The target is a ribosome recycling factor domain-containing protein from Phytophthora kernoviae: MRPGKADAGIFDELHVQAYGQHVPLAQVAQVAVVGTHALSVTVYDPSLIQDLRKAIEAMNPVYSIREDVGSLEISFPKMSQETRAELLKATKKQAEQARQHVRRVRQDAMNHAKKLKDVVSEDGAEEQKELIQKVTDDAIAEIGKLLAAKEKDLTSV

The starting binder is a 65-residue minibinder: MTIEEKIKEFDKKDKEFLEKSYKKALKEVLSLSKEERDEYLKEIIKEMLKELVIQSIKFMFGDDI

A model of the two together, with the target as the first chain:
Amino acid sequence: MRPGKADAGIFDELHVQAYGQHVPLAQVAQVAVVGTHALSVTVYDPSLIQDLRKAIEAMNPVYSIREDVGSLEISFPKMSQETRAELLKATKKQAEQARQHVRRVRQDAMNHAKKLKDVVSEDGAEEQKELIQKVTDDAIAEIGKLLAAKEKDLTSV
Amino acid sequence: MTIEEKIKEFDKKDKEFLEKSYKKALKEVLSLSKEERDEYLKEIIKEMLKELVIQSIKFMFGDDI
């Protein structure tokens, strides 16, 4: 599930049939944001416009595509309130699961650091534990900041 | 693949990465002086944790799940 906002990164993994090969979109076109719900994709070779159109339609048929000379303007439907609520709920679940994953990584890293206690100084071992805690606490805080940004993004559309 | 299946696979890969990285670090650290060991392990742990944190953030915000 993806929000209805235009983001050039939507097409990062899209491949286009070009010259008998499947190549990344970035090799054959430039993507630009032209509105809150619209992207422009300009091909370097206009003969590829129909292959590009087909790839985008296969990716998501609900996109509205307006063809211009050497370019496509892709429009995204606005999300309903119910769809936004569903995406927000899923995003909160993903954030909590990411935080829980970081906590598991912290515990696993602490356990492995204990196994190395005999090969480092006692001060070094304590410094390692403090580093693990700080890096993972900072990561949990960063996940919270990214969630808050995503919540604002989803409620503004 | 469901979000829960992706999380389980992600956790398994991370566990394997940590175990392999610590085993490699142990082998390398035994050839170092005591002073070098503290700095070496601090740097390796920092790098391992940064990679795992980056993957967790990419899971949440980098892929459509």

The site is a mostly helical surface running from Lys93 to Leu146 of the target. The binder's first helix lies along target residues Gln97, His101, His112 and Leu116, and its second passes Gln128, Ile132, Ala139 and Leu146. Residues numbered above 65 always belong to the target. All structures and outcomes here are computed predictions, untested by experiment. Each design is built from and compared with the parent sequence, meaning the best one so far.

Looking at I65P, the predicted binding verdict is neutral. The binder's terminal residue sits in a loop and makes no steady target contact as either isoleucine or proline, which probably explains the indifference. The parent sequence stays.

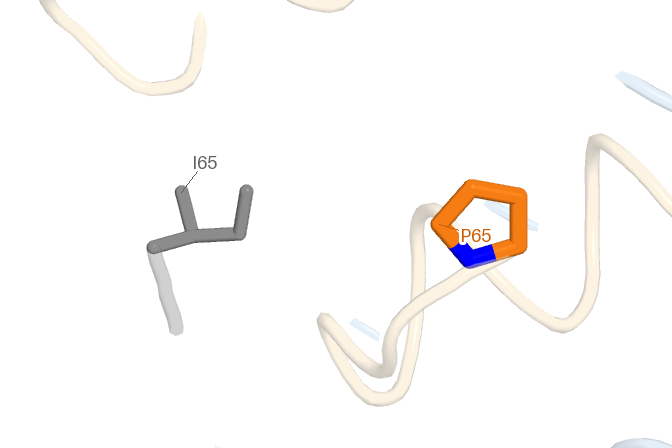
I65P, with the old binder laid onto the new pose and no target residue near enough to draw; close-ups show old side chains in gray, new ones in orange and target residues in blue. Each close-up shows one of several predicted models, with close polar atoms joined by dashes; the text counts only contacts that most of the models share.

Predicted engagement of the target intensifies with M60F. On the second helix, Met60 lies against the target's Ala95, Ala98 and Ile143, whereas Phe60 keeps Ala98 and turns to Gln97 and His101. A flat, rigid ring plausibly fits over the small alanine and beside the histidine better than a flexible chain does. This single swap enters the parent sequence.

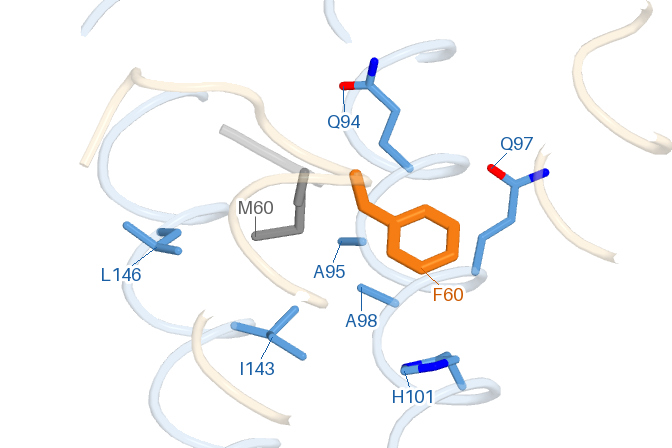
M60F beside target residues Ala95, Gln97, Ala98, His101 and Ile143.

With E19K+L26K in the binder, modelled binding improves. Both positions are on the first helix. Glu19 only grazes the target's His112, while Lys19 rests against it. Leu26 touches Val119; Lys26 retains that contact and adds Leu116, a hydrogen bond to the Lys115 backbone and a salt bridge with Asp118. Lysine can offer both a greasy stem and a charged tip, which seems to suit this mixed surface. The binder's Tyr22 also gains packing against Ala109. Both swaps are kept and share the credit.

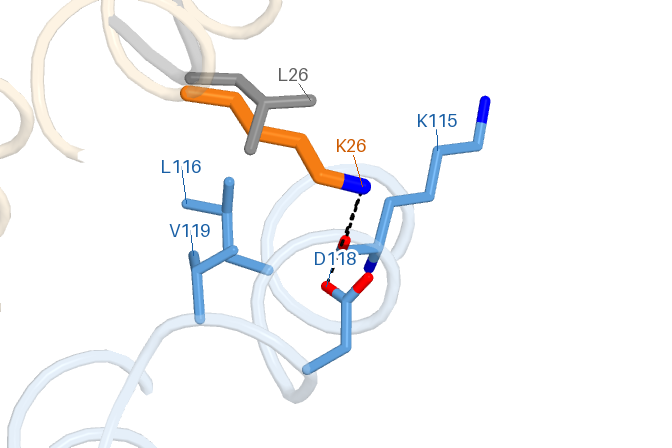
L26K with target residues Lys115, Leu116, Asp118 and Val119.

The variant K26I+R37T+F61Y brings a large loss in predicted affinity. The model cannot place it reliably, so we can only ask what is at risk. Isoleucine cannot make Lys26's polar contacts, threonine is probably too short for Arg37's hydrogen bond to the Val119 backbone, and tyrosine adds a hydroxyl where Phe61 meets the nonpolar Ala95, Ile143 and Leu146. Any of these could matter, and none is kept.

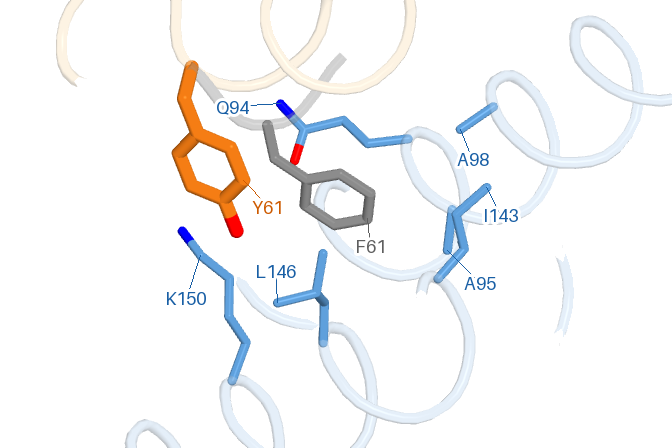
F61Y, with the variant laid onto the earlier design's pose, near target residues Ala95, Ile143 and Leu146.

For K15R, the computed verdict on binding is neutral. Lys15, on the first helix, leans on the target's Asp108, and Arg15 forms a salt bridge with it. The Phe60 backbone gains a hydrogen bond to Gln94, but Ile45 loses Ile132 and Leu52 loses Val105. These changes may offset one another, so a new salt bridge need not mean a better design. Lys15 stays.

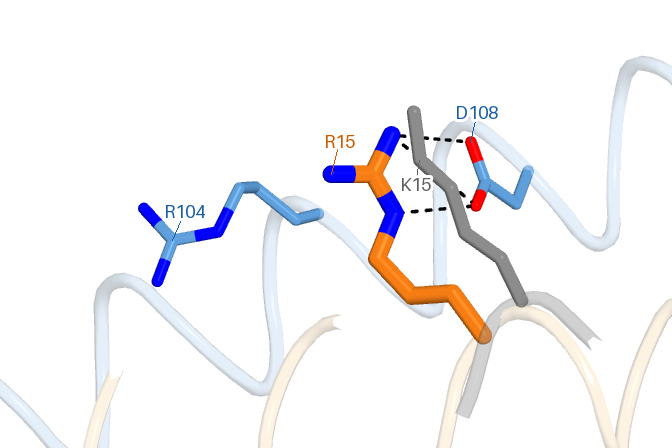
K15R near target residues Arg104 and Asp108.

Engagement by the I45Y+V53W variant is predicted to wane sharply, and no dependable pose emerges. In the parent sequence, Ile45 nestles against the target's Gln128, Leu131 and Ile132, and Val53 meets Ala139. Both swaps put large rings where the second helix has compact side chains, so crowding is a reasonable guess. The pair is dropped.

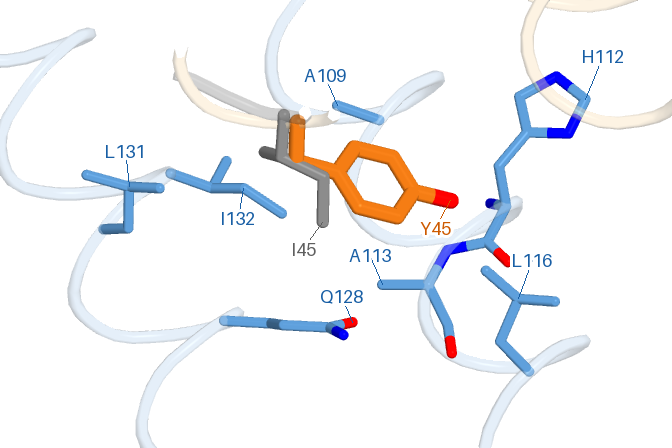
I45Y among target residues including Leu116, Gln128, Leu131 and Ile132.

With L18I+I57L, the expected binding verdict is an improvement. Leu18 touches the target's Asp108, while Ile18 reaches Val105 and His112 as well. On the second helix, Ile57's contact with Leu146 gives way to light brushes of Leu57 against Glu142, Ile143 and Leu146. Both swaps preserve size and change branching, suggesting a finer fit of shape. Phe61 gains Ala98 and the Phe60 backbone bonds to Gln94, though Lys26 loses its polar contacts and Val119. Both swaps join the parent sequence.

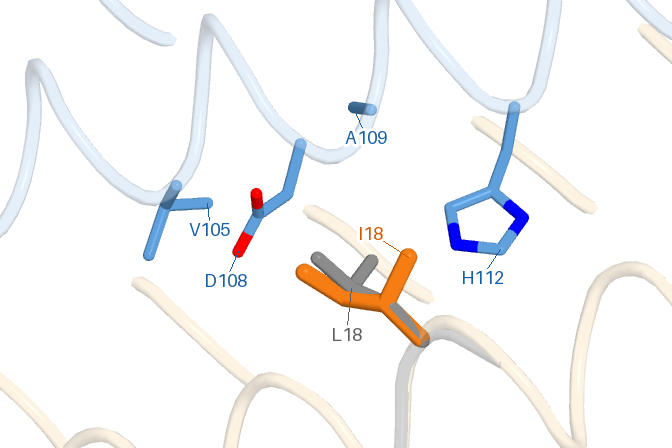
L18I with target residues Val105, Asp108, Ala109 and His112.

The variant K6R+Y22F gives a gain in predicted affinity. Position 6 makes no steady target contact before or after. Phe22 gives up tyrosine's hydrogen bond to the Ala109 backbone but still lies against Ala109, His112, Ala113 and Leu116, and Lys26 recovers its bonds to Lys115 and Asp118. This largely nonpolar patch may prefer a plain ring, although neither swap is tested alone. Both are carried forward.

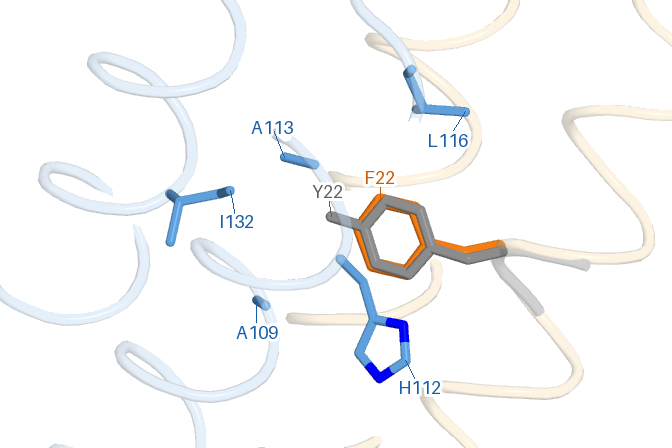
Y22F against target residues Ala109, His112, Ala113 and Leu116.

Looking at F10Y+I18A+L57W, the predicted binding verdict is strongly unfavorable, with no trustworthy pose. In the parent sequence, Phe10 meets the target's His101, Ile18 meets Asp108 and His112, and Leu57 meets Ile143. Alanine may leave a gap, tryptophan may crowd its neighbors, and tyrosine brings a hydroxyl to accommodate. We cannot separate these effects, and all three swaps are set aside.

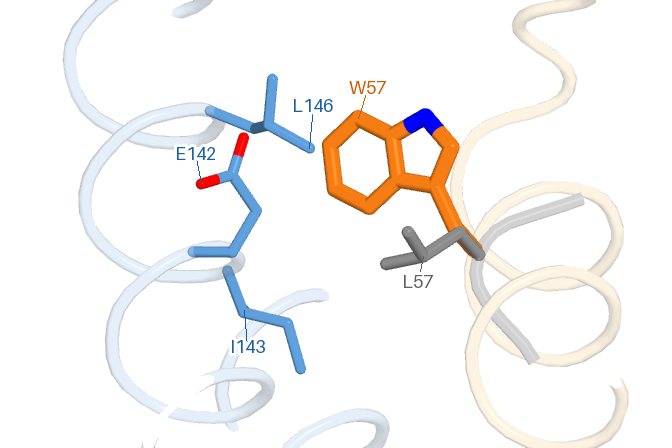
L57W near target residues Glu142, Ile143 and Leu146.

Modelled engagement falls steeply for D14W+V53G, whose position on the target is uncertain. Tryptophan replaces an aspartate that hydrogen-bonds to the target's His101 with a far bulkier group. Glycine removes the side chain facing Ala139 and tends to loosen helices. Position 53 has now done poorly both enlarged and shrunk, though always alongside another swap. The parent sequence stands.

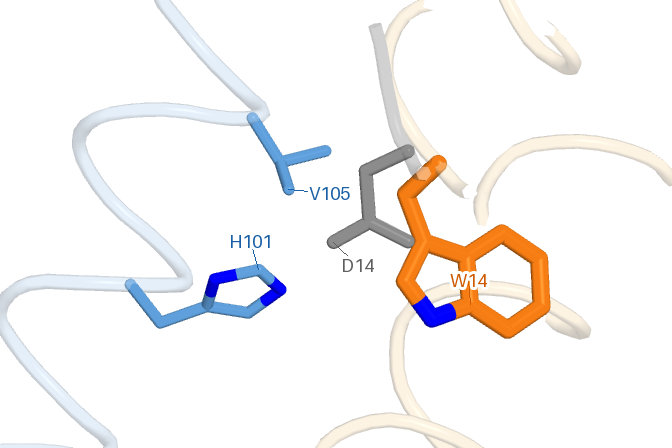
D14W beside target residues His101 and Val105.

With I7M+L49K+L57V in the binder, predicted binding is much worse, and the model settles on no reliable arrangement. The parent's Ile7 touches Gln97, Leu49 covers Ile132 and Val135, and Leu57 touches Ile143. Placing a charge against the nonpolar Ile132 and Val135 is a plausible cost, but the more flexible methionine or shorter valine could contribute. Nothing is retained.

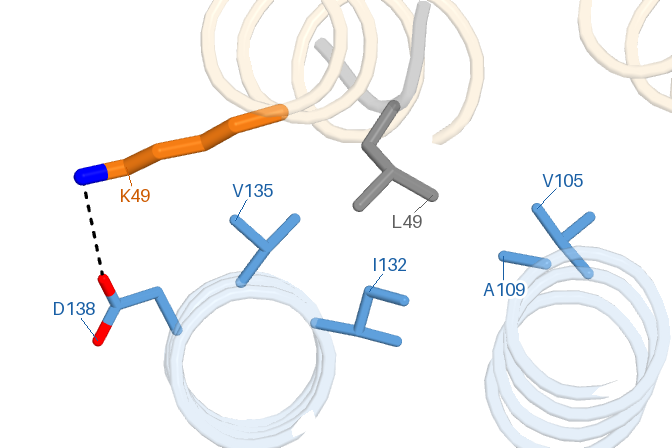
L49K among target residues including Val105, Ile132, Val135 and Asp138.

For K19R+F61H, computed affinity shows a large loss. Arg19 rests on the target's His112 much as lysine does. His61, however, keeps only Leu146 from Phe61's contacts with Ala95, Ala98, Ile143 and Leu146. Its neighbor Phe60 also leaves Gln97, Ala98 and His101 for Thr91 and Gln94. The smaller, polar ring probably unseats this end of the helix, an inference consistent with the poor showing of the design carrying Tyr61. Neither swap is kept.

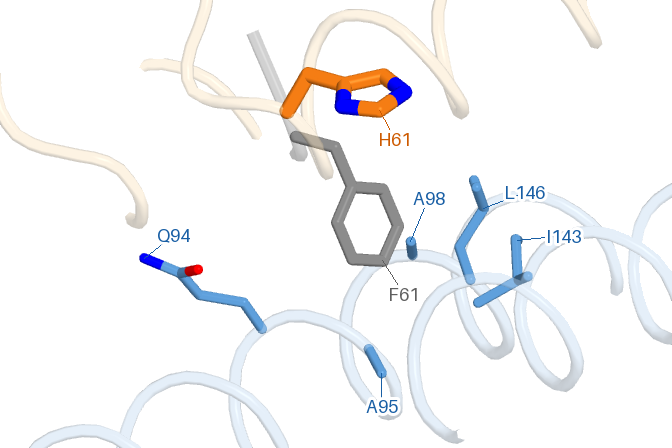
F61H with target residues Gln94, Ala95, Ala98, Ile143 and Leu146.

Turning to R37Y+L41M+L49Y, the modelled verdict on binding is very unfavorable, and the pose is unresolved. All three positions lie on the second helix: Arg37 just reaches the target's Val119, Leu41 sits against Leu116 and Val120, and Leu49 against Ile132 and Val135. Like lysine, tyrosine at 49 brings a longer side chain with a polar tip to a greasy patch, which may be the shared problem. The other swaps cannot be cleared, and the parent sequence stays.

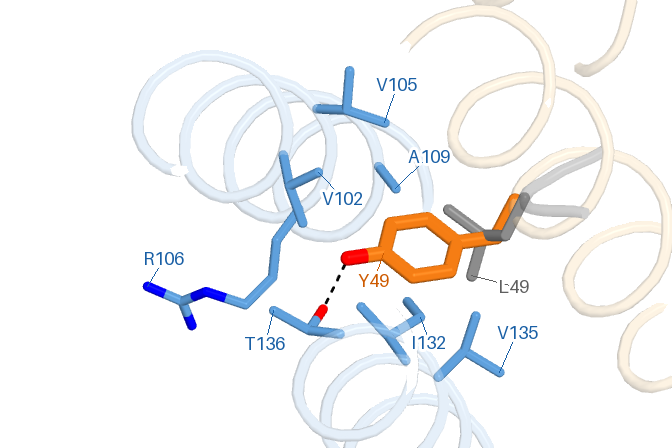
L49Y among target residues including Val105, Ala109, Ile132 and Val135.

Engagement by D14P+F22T+K42R is expected to weaken greatly. Pro14 trades the hydrogen bond to the target's His101 for contact with Val105, and proline can disrupt a helix. Thr22 holds only His112, abandoning Ala109, Ala113 and Leu116. Arg42 preserves Lys42's salt bridge with Glu127 but loses Leu131. Reduced packing and a distorted first helix are both credible causes. The design is discarded.

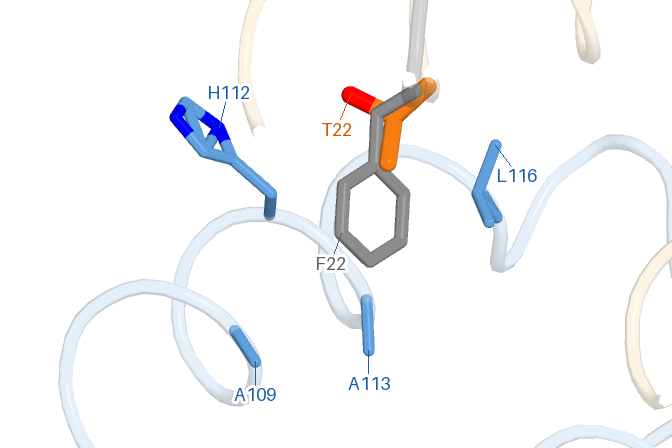
F22T facing target residues Ala109, His112, Ala113 and Leu116.

With D14H+S56L, predicted binding holds steady. His14 still hydrogen-bonds to the target's His101 and also presses against it. Leu56 exchanges serine's hydrogen bond to His101 for packing with His101, Val102 and Ile143. Elsewhere, Asp11 gains a hydrogen bond to His101 and Leu52 loses Val105. The added packing brings no clear benefit, so the parent sequence is unchanged.

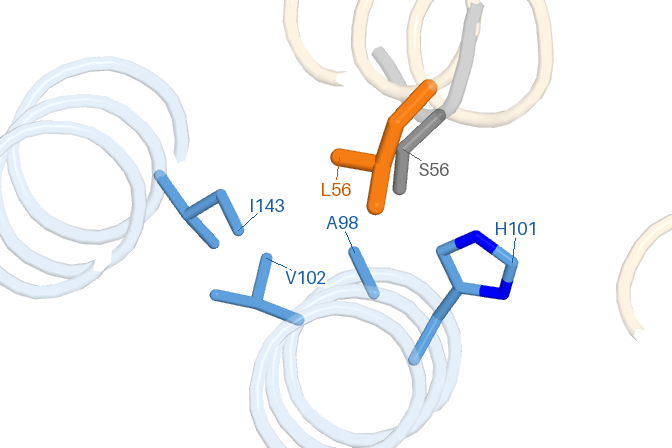
S56L with target residues Ala98, His101, Val102 and Ile143.

The variant D14T+L32K+S56A yields a gain in predicted affinity. Asp14 and Ser56 both give up hydrogen bonds to the target's His101: Thr14 rests against it, Ala56 skims it, and Asp11 now supplies a hydrogen bond. Loop position 32 has no steady target contact either way. Arg37 bonds to the Val119 backbone and the Asp38 backbone to Gln128, while Lys26 loses its polar contacts and Leu41 loses Val120. Alanine's preference for helices may help, but the contacts do not clearly explain the gain. All three swaps are kept.

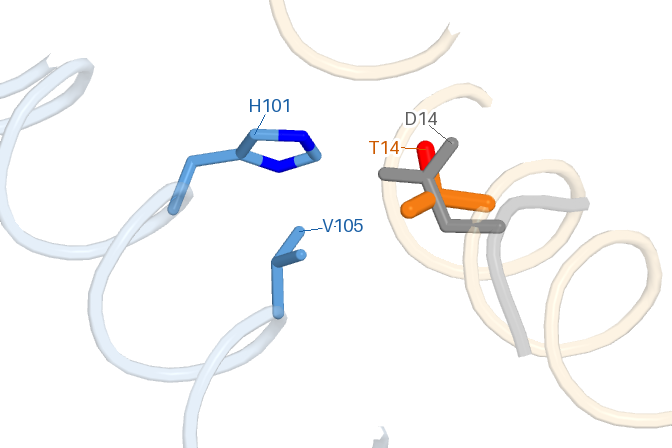
D14T beside target residues His101 and Val105.

That design is the best overall, with a confidently modelled interface and far better predicted binding than the start. It carries K6R+D14T+L18I+E19K+Y22F+L26K+L32K+S56A+I57L+M60F: MTIEERIKEFDKKTKEFIKKSFKKAKKEVLSKSKEERDEYLKEIIKEMLKELVIQALKFFFGDDI

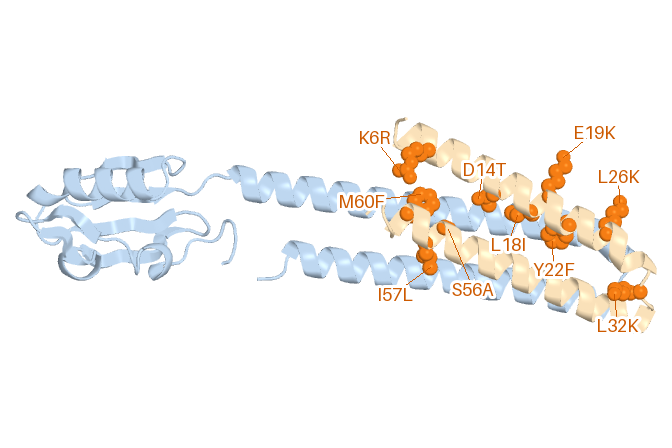
The whole final complex, with the target pale blue, the binder pale orange and side chains that differ from the start as orange spheres.

For this target, the predictions favor nonpolar rings at both ends of the interface. Binder Phe60 lies over Gln97, Ala98 and His101, and is the only gain traced to a single swap. Phe61 covers Ala95, Ala98, Ile143 and Leu146, while Phe22 covers Ala109, His112, Ala113 and Leu116. Between them, the favored design uses aliphatic side chains: Ile18 against Val105 and His112, Ile45 and Leu49 around Ile132, Val53 against Ala139, and leucine at 57.

Polar contacts flank this core, with binder Asp11 meeting His101 and Arg104, Arg37 and Asp38 holding the target around Val119 and Ser121, and Lys42 pairing with Glu127. Lysines at 19 and 26 are favored as a pair, though Lys26's salt bridge comes and goes. Near His101, positions 14 and 56 need not donate or accept a hydrogen bond, and threonine and alanine serve well.

The predictions argue against polar rings at 61, small side chains at 18 and 22, bulky rings at 45, 49, 53 and 57, a charge at 49, and proline or glycine within the helices. Each of these warnings comes from designs with several swaps, so the individual blame remains an inference.